User: The target is a putative bacterial two-component transcriptional regulator, and the binder is a nanobody. The site is awkward: a strand with exposed backbone, greasy side chains around it, and charged residues close by. A binder has to satisfy all three. Here are the starting sequences, each numbered straight along its chain.
Target: MGGVVFDTRHGRATVDGVPVDLTSQEVAVLSYLIHNTGRLISRTELSEHIYEYDGDRDSNTIAVFINRLRKKLGPDLIQTVRGRGYMIDAA
Starting nanobody: QVQLQESGGGLVQAGGSLRLSCAASGNTSRINLMGWYRQAPGKERELVASIVRNGGTYYADSVKGRFTISRDNAKNTVYLQMNSLKPEDTAVYYCAANRPLRSGLVIIGPDATDYWGQGTQVTVSS

Co-folded model of the target and the binder:
């Protein structure tokens, strides 16, 4: 099966052909990692690109989005390097 | 290396039909997603339709119900049946193919496309 499919232009995902709802923040995190495949992206870098106008900042919010993405799209999608950041492996 | 060869473009009157074909050759073993994008003069290249190896299909909203994508995995060929054509469908149509990421994730989008065909012109006269 094709497993997980993500449409970068529209920010939409399917798992085994079934649409999966992603929030705008989840789409933003996923899209950034996808456009930077193979590069380790720090929590700070992700936060800066996601929260340009964020007045209510929880330092754990990025990890929550990563965990939600893993639950929705699969545990092996996003790699974590503890203390360093996140990455999606290139093809 | 993968080569994509389109065929089937041409001139057709509004309301008419065309069928595009795209054959992939070369090292095709990792190709999962194949599909079609189009680009009209002065516009960005946009997704028309994509199909994964197992048959899942994805369409742009502007073509749903009018266009049908299909593939023949044995021939490494993808087809686009275009019905009820409109002048707005006039564009160069490009075959596209890409591999999944290592995780198995398949990405739809022009920036994620590994291989492009040379394009075939479709012109729909009013």
């Amino acid at each position: 099966m094709g497993g997980v499919v993500f449409d970068t232009r529209h920010g939409r995902a399917t798992v085994d052909g079934v649409p999966v709802d992603l929030t705008s923040q989840e789409v933003a995190v996923l899209s950034y990692l996808i456009h930077n495949t193979g590069r380790l992206i720090s929590r700070t870098e992700l936060s800066e690109h996601i929260y340009e106008y964020d007045g209510d900042r929880d330092s754990n919010t990025i990890a929550v989005f990563i965990n939600r993405l893993r639950k929705k799209l699969g545990p092996d999608l996003i790699q974590t390097v503890r203390g360093r950041g996140y990455m999606i492996d290139a093809a | 290396q993968v080569q994509l060869q389109e065929s089937g473009g041409g001139l057709v009157q509004a309301g008419g039909s065309l069928r595009l074909s795209c054959a992939a050759s070369g090292n095709t073993s990792r190709i999962n997603l194949m599909g079609w994008y189009r680009q009209a003069p002065g516009k960005e290249r946009e997704l028309v339709a994509s199909i994964v190896r197992n048959g899942g299909t994805y369409y742009a909203d502007s073509v749903k119900g009018r266009f049908t994508i299909s593939r023949d995995n044995a021939k490494n060929t993808v087809y686009l049946q275009m019905n009820s054509l409109k002048p707005e469908d006039t564009a160069v149509y490009y075959c596209a193919a890409n591999r999944p990421l290592r995780s198995g994730l398949v990405i739809i989008g022009p920036d994620a496309t590994d291989y492009w065909g040379q394009g075939t012109q479709v012109t729909v006269s009013s």
How does the starting design meet that problem?

Model: Mostly with its third loop, CDR3. V106 and I108 pair backbone to backbone with the target's strand, at V4, F6 and T8. Between and beside them, L105, I107 and I108 put greasy side chains against V4, V5, I34 and L77. Y58, in CDR2, adds an aromatic ring near V5 and T14. Everything here, poses and outcomes alike, comes from a structure prediction model; no assay has measured any binding.

User: Step 1 makes two mutations, N to Q at position 54 in CDR2 and I to V at position 108 in CDR3. What happens?

Model: The double mutant is expected to be a weaker binder, so the starting design stays the running best. N54 rests against the target's M1, and Q54 instead hydrogen-bonds to M1's backbone. I108 touches V5 and D7 and pairs with F6 and T8, whereas V108 keeps only D7 and the F6 pairing. Y58 and L105 also come away from V5. Valine's smaller side chain may fill this spot less well, but two changes made together can't be separated here.

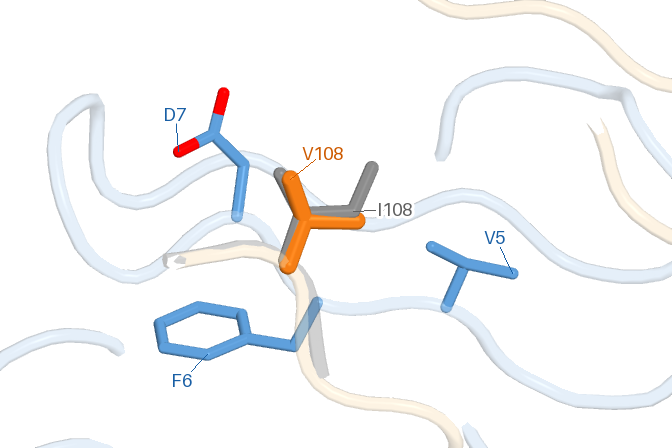
I to V at position 108, with the old side chain in gray, the new one in orange and the target's V5, F6 and D7 in blue. The close-ups each come from a single predicted structure, whose polar contacts are dashed; some don't hold up in repeat predictions, and the text doesn't count them.

User: Step 2 is a single mutation, G to Y at position 104 in CDR3. Does a large aromatic ring help there?

Model: No, it is expected to be a much weaker binder, and the running best is unchanged. G104 has only a slight contact with the target's V4. With Y104, the model can't settle on a reliable placement, so there are no new contacts to interpret. A likely reason is size: glycine has no side chain, and tyrosine needs a lot of room.

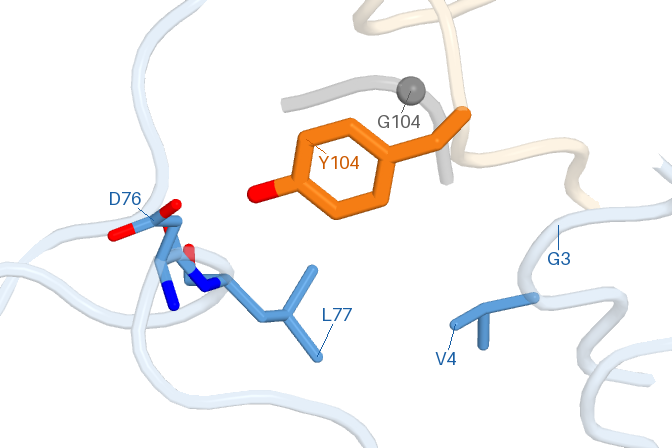
G to Y at position 104, drawn with the target's G3, V4, D76 and L77.

User: Step 3 returns to position 108 with I to K. The target's D7 is nearby, so could a positive charge work?

Model: The mutant is expected to be a much weaker binder, and the running best stays put. I108 lies against V5 and D7 while its backbone pairs with F6 and T8. For K108 the model gives no dependable pose. Opposite charge on D7 evidently isn't enough in this prediction, perhaps because a charged chain is a poor replacement for a greasy one beside V5.

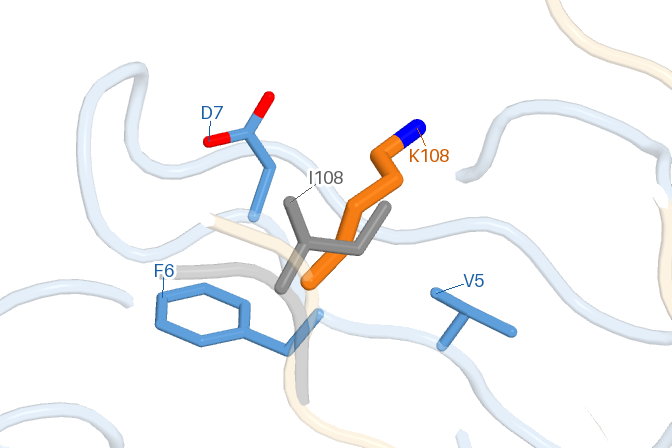
I to K at position 108, drawn with the target's V5, F6 and D7.

User: Step 4 pairs S to M at position 103 with V to W at position 106, both in CDR3. How does the bulkier pair do?

Model: It is expected to be a weaker binder, and the running best is kept. S103 only grazes D76 and L77, and M103 has no lasting contact. W106 retains the backbone pairing with V4 and F6 but loses V106's contact with V5. Nearby, Y58 leaves V5 and L101 leaves A90 and A91, despite new hydrogen bonds from N54, L101 and R102. Tryptophan may simply be too big beside V5, though the pair leaves each mutation's share unknown.

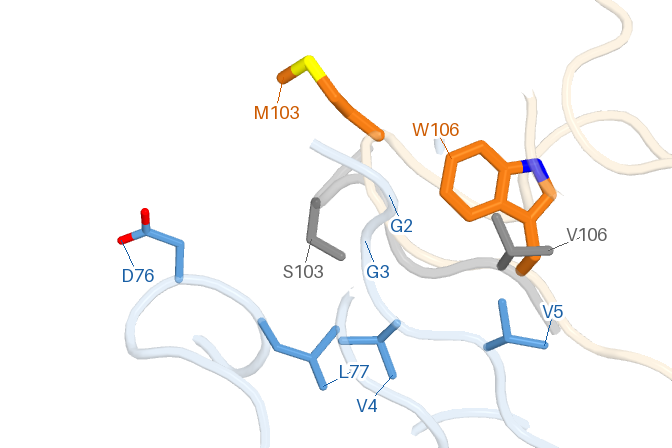
V to W at position 106 and S to M at position 103, drawn with the target's G2, G3, V4, V5, D76 and L77.

User: Step 5 tries I to V at position 108 by itself. What does it show?

Model: On its own, this mutation is expected to be a weaker binder, so the running best is still the starting design. V108 keeps every contact I108 had: V5, D7 and the hydrogen bonds to F6 and T8. The differences are around it, where Y58 shifts from V5 to D7 and L105 loses V5. The smaller side chain probably supports that greasy patch less fully. It also means the drop in step 1 doesn't need N54Q to explain it.

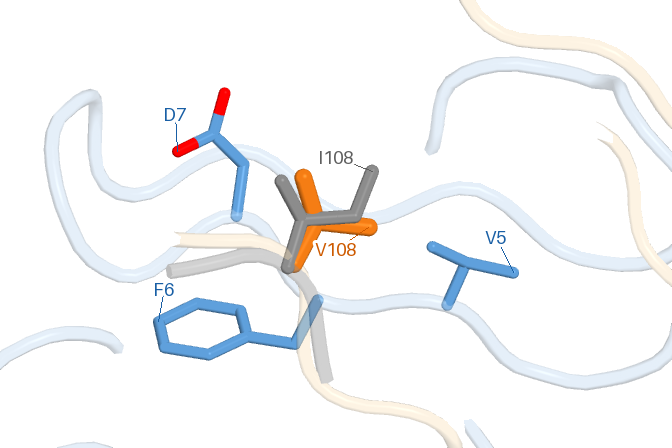
I to V at position 108 as a single mutation, drawn with the target's V5, F6 and D7.

User: Step 6 moves to CDR2, with G to S at position 56. What does a small polar side chain do there?

Model: It is expected to be a stronger binder, and G56S is carried forward as part of the new running best. Neither G56 nor S56 has a lasting contact with the target. The changes are in CDR3: R99 gains a hydrogen bond to T37, and P100 pairs with and rests on A91. In exchange, L101 leaves A91, R102 loses its pairing with A90, and L105 loses V5. These mixed shifts don't explain the gain.

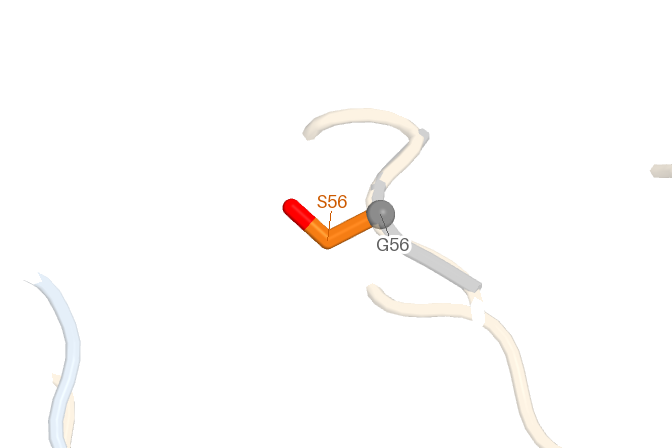
G to S at position 56, with the old binder laid onto the new pose; no target residue is close enough to be drawn.

User: Step 7 puts R in place of Y at position 58 in CDR2. Can a long charged chain do the job of the ring?

Model: It is expected to be a much weaker binder, and the running best remains the G56S design. Y58 sits against V5, while R58 makes only glancing contact with V5, D7 and T14. R99 and P100 also lose their contacts with T37 and A91, although L101 and R102 pick up contacts with A90 and A91. Losing an aromatic, largely greasy surface beside V5 is a reasonable explanation.

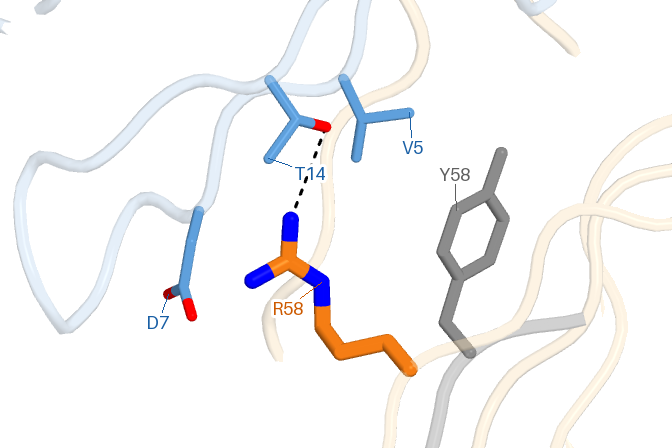
Y to R at position 58, drawn with the target's V5, D7 and T14.

User: Step 8 changes L to G at position 105 in CDR3. How much does that side chain matter?

Model: Enough that the mutant is expected to be a weaker binder, leaving the running best as it was. L105 reaches V4, L77 and I88, and G105 keeps only a trace of contact with V4. L101 moves onto I88 and S103 onto L77, which may fill part of the gap. Glycine has no side chain to cover the greasy patch, the likeliest reason for the drop.

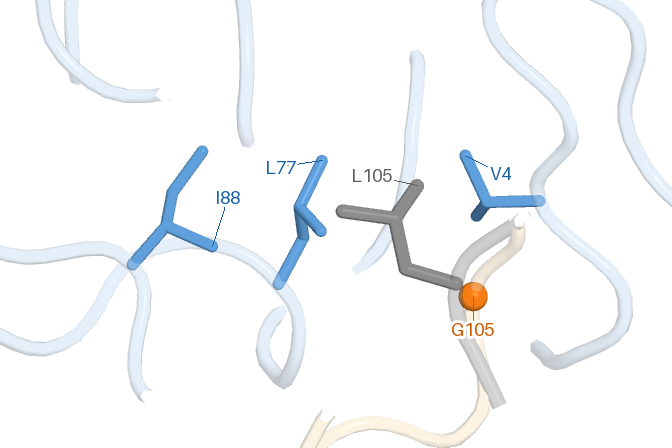
L to G at position 105, drawn with the target's V4, L77 and I88.

User: Step 9 combines Y to F at position 58 with I to N at position 108. One keeps the ring and the other brings in polarity. What is the result?

Model: The pair is expected to be a weaker binder, and the running best doesn't change. F58 still touches V5 and adds T14. N108 keeps the backbone pairing with F6 and T8, but it swaps V5 for D7 and loses a further hydrogen bond to T8. P100 also lets go of A91. A polar side chain is probably a poor match for V5, though the prediction doesn't isolate N108 from F58.

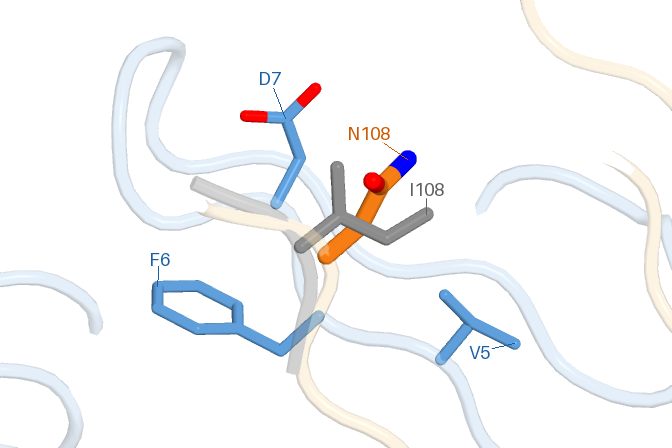
I to N at position 108, drawn with the target's V5, F6 and D7.

User: Step 10 is G to L at position 109, next along CDR3. Is there room for a greasy side chain?

Model: Apparently not: it is expected to be a much weaker binder, and the running best holds. G109 just brushes T8. With L109, the model finds no pose it can trust. As at position 104, added bulk in place of glycine is the likely problem.

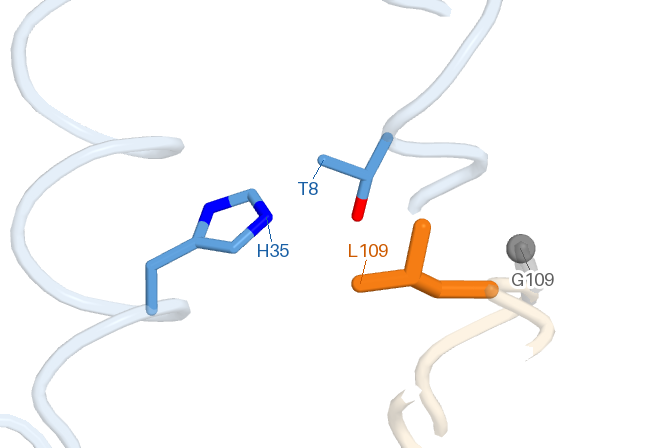
G to L at position 109, drawn with the target's T8 and H35.

User: Step 11 pairs I to L at position 108 with D to E at position 111, also in CDR3. Both are close relatives of what they replace. Do they pass?

Model: Together they are expected to be a weaker binder, so the running best stays. L108 keeps I108's contacts and adds D7. D111 hydrogen-bonds to T8 and H35, but E111 gives those up for a salt bridge with R9. P100 and R99 also lose A91 and T37. The longer acid may no longer suit T8 and H35, but this step can't assign the drop to either mutation.

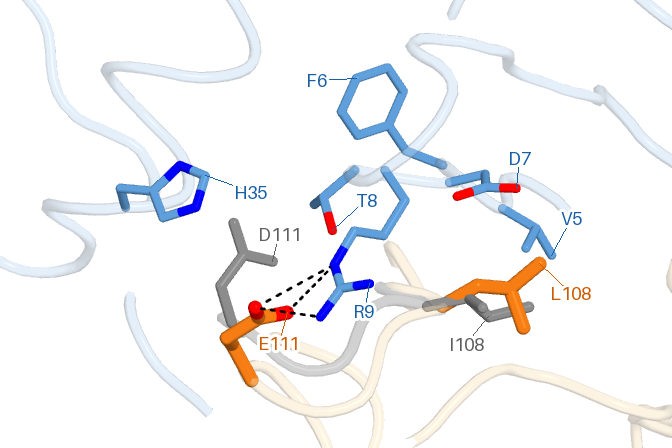
I to L at position 108 and D to E at position 111, drawn with the target's V5, F6, D7, T8, R9 and H35.

User: Step 12 joins I to M at position 107 with I to V at position 108. What does the model make of that?

Model: It is expected to be a much weaker binder, and the running best is retained. M107 keeps I107's contact with I34 and adds T8. V108 keeps its backbone bonds and V5, and gains D7. Even a new salt bridge, from the binder's D61 to the target's R12, doesn't rescue the pair. Valine's smaller size may contribute, as in step 5, but the contacts don't account for so large a drop, and M107 is never tested alone.

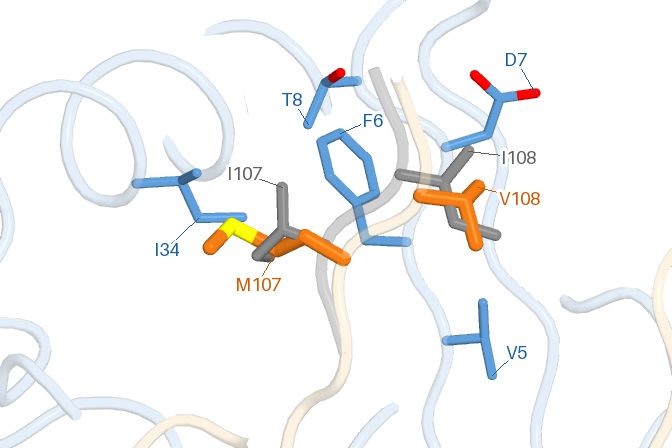
I to V at position 108 and I to M at position 107, drawn with the target's V5, F6, D7, T8 and I34.

User: Step 13 makes S to H at position 103 and P to A at position 110, both in CDR3. Which way does it go?

Model: Neither way: it is expected to bind about as well as the running best, which is kept. H103 preserves S103's hydrogen bond to the backbone of D76 and adds contact with D76 itself. A110 loses P110's contact with R9, as expected of a smaller side chain. P100 and R102 also lose backbone pairings with A91 and D89. Gains and losses may cancel, but the pair doesn't show how.

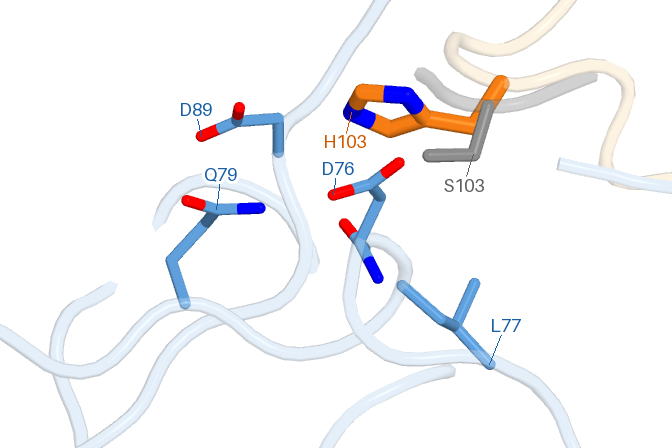
S to H at position 103, drawn with the target's D76, L77, Q79 and D89.

User: Step 14 combines N to D at position 54 with V to I at position 106. What changes?

Model: The double mutant is expected to be a stronger binder and becomes the new running best, carrying G56S, N54D and V106I. Position 54 has no lasting contact before or after. I106 keeps V106's pairing with V4 and F6 and its contact with V5. Beside it, L105 gains V5 and I34 but leaves I88, while S103 trades its D76 hydrogen bond for contact with L77. Isoleucine's extra greasy bulk may help here, but the gain belongs to the pair, since neither mutation is tested alone.

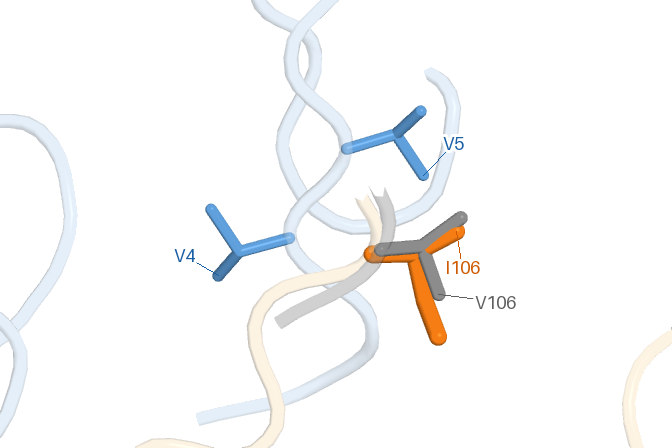
V to I at position 106, drawn with the target's V4 and V5.

User: Step 15 swaps one positive charge for another, R to K at position 102 in CDR3. Does it matter?

Model: Hardly: it is expected to be about as strong a binder, and the running best stays. R102 pairs with D89 through its backbone and rests against it. K102 does the same, adding a salt bridge with D89 and contact with A91. Both side chains are positive beside an acid, which fits the similar result, though the extra contacts bring no predicted gain.

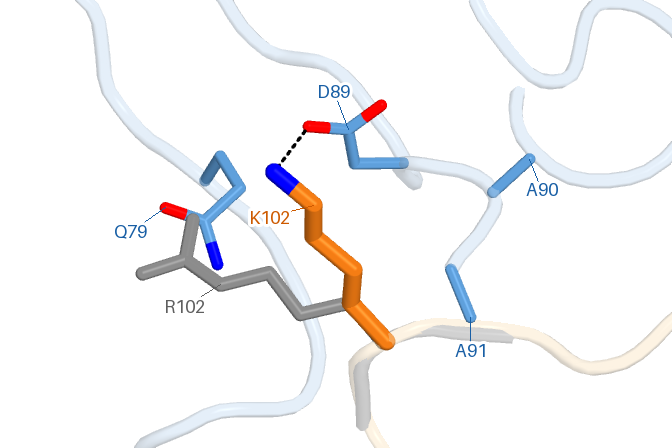
R to K at position 102, drawn with the target's Q79, D89, A90 and A91.

User: Step 16 tests I to L at position 108 alone. Is leucine a fair substitute?

Model: In this prediction, yes: it is expected to match the running best, which is kept. L108 holds the same contacts as I108, with V5 and the F6 and T8 backbone bonds intact. The two side chains are equally greasy and similar in size. That casts some suspicion on D111E for the drop in step 11, although the background design differs.

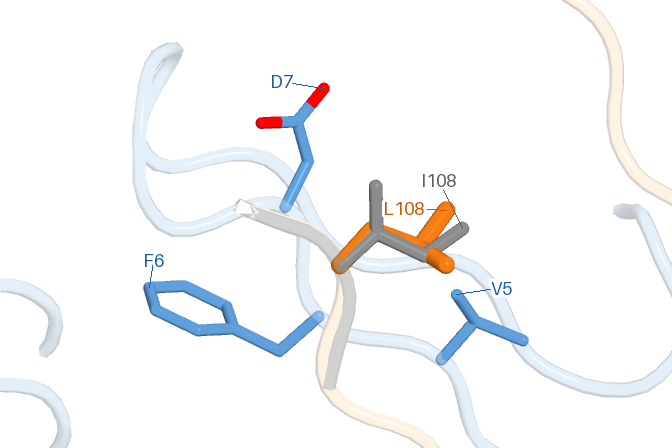
I to L at position 108 as a single mutation, drawn with the target's V5, F6 and D7.

User: So which design comes out on top?

Model: The one from step 14, with N54D, G56S and V106I. It is expected to be a much stronger binder than the starting design.
Final nanobody: QVQLQESGGGLVQAGGSLRLSCAASGNTSRINLMGWYRQAPGKERELVASIVRDGSTYYADSVKGRFTISRDNAKNTVYLQMNSLKPEDTAVYYCAANRPLRSGLIIIGPDATDYWGQGTQVTVSS

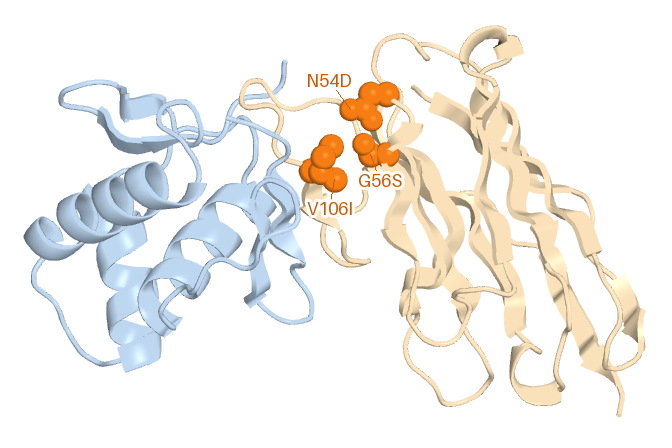
The whole final complex, with the target in pale blue, the binder in pale orange and the side chains that differ from the start as orange spheres.

User: What does this target want from a binder?

Model: The predictions favor a CDR3 that pairs with the strand from V4 to T8 and covers its greasy neighbors. Position 108 wants a full-sized greasy side chain: I and L are level, V is weaker, K is much weaker, and N does poorly in a pair. Position 105 wants L rather than G, to cover V4, V5, I34 and L77. At 106, I looks good and W doubtful, though both were tested only in pairs. I107 sits on I34 and is best left alone for now.

At 58, the predictions favor an aromatic ring against V5 over R; F remains unresolved. At 102, either R or K suits D89. D111 is worth keeping, with some doubt. Avoid bulk at G104 and G109, where Y and L respectively leave no dependable pose. Finally, S at 56 is favored without touching the target, so contacts alone don't tell the whole story.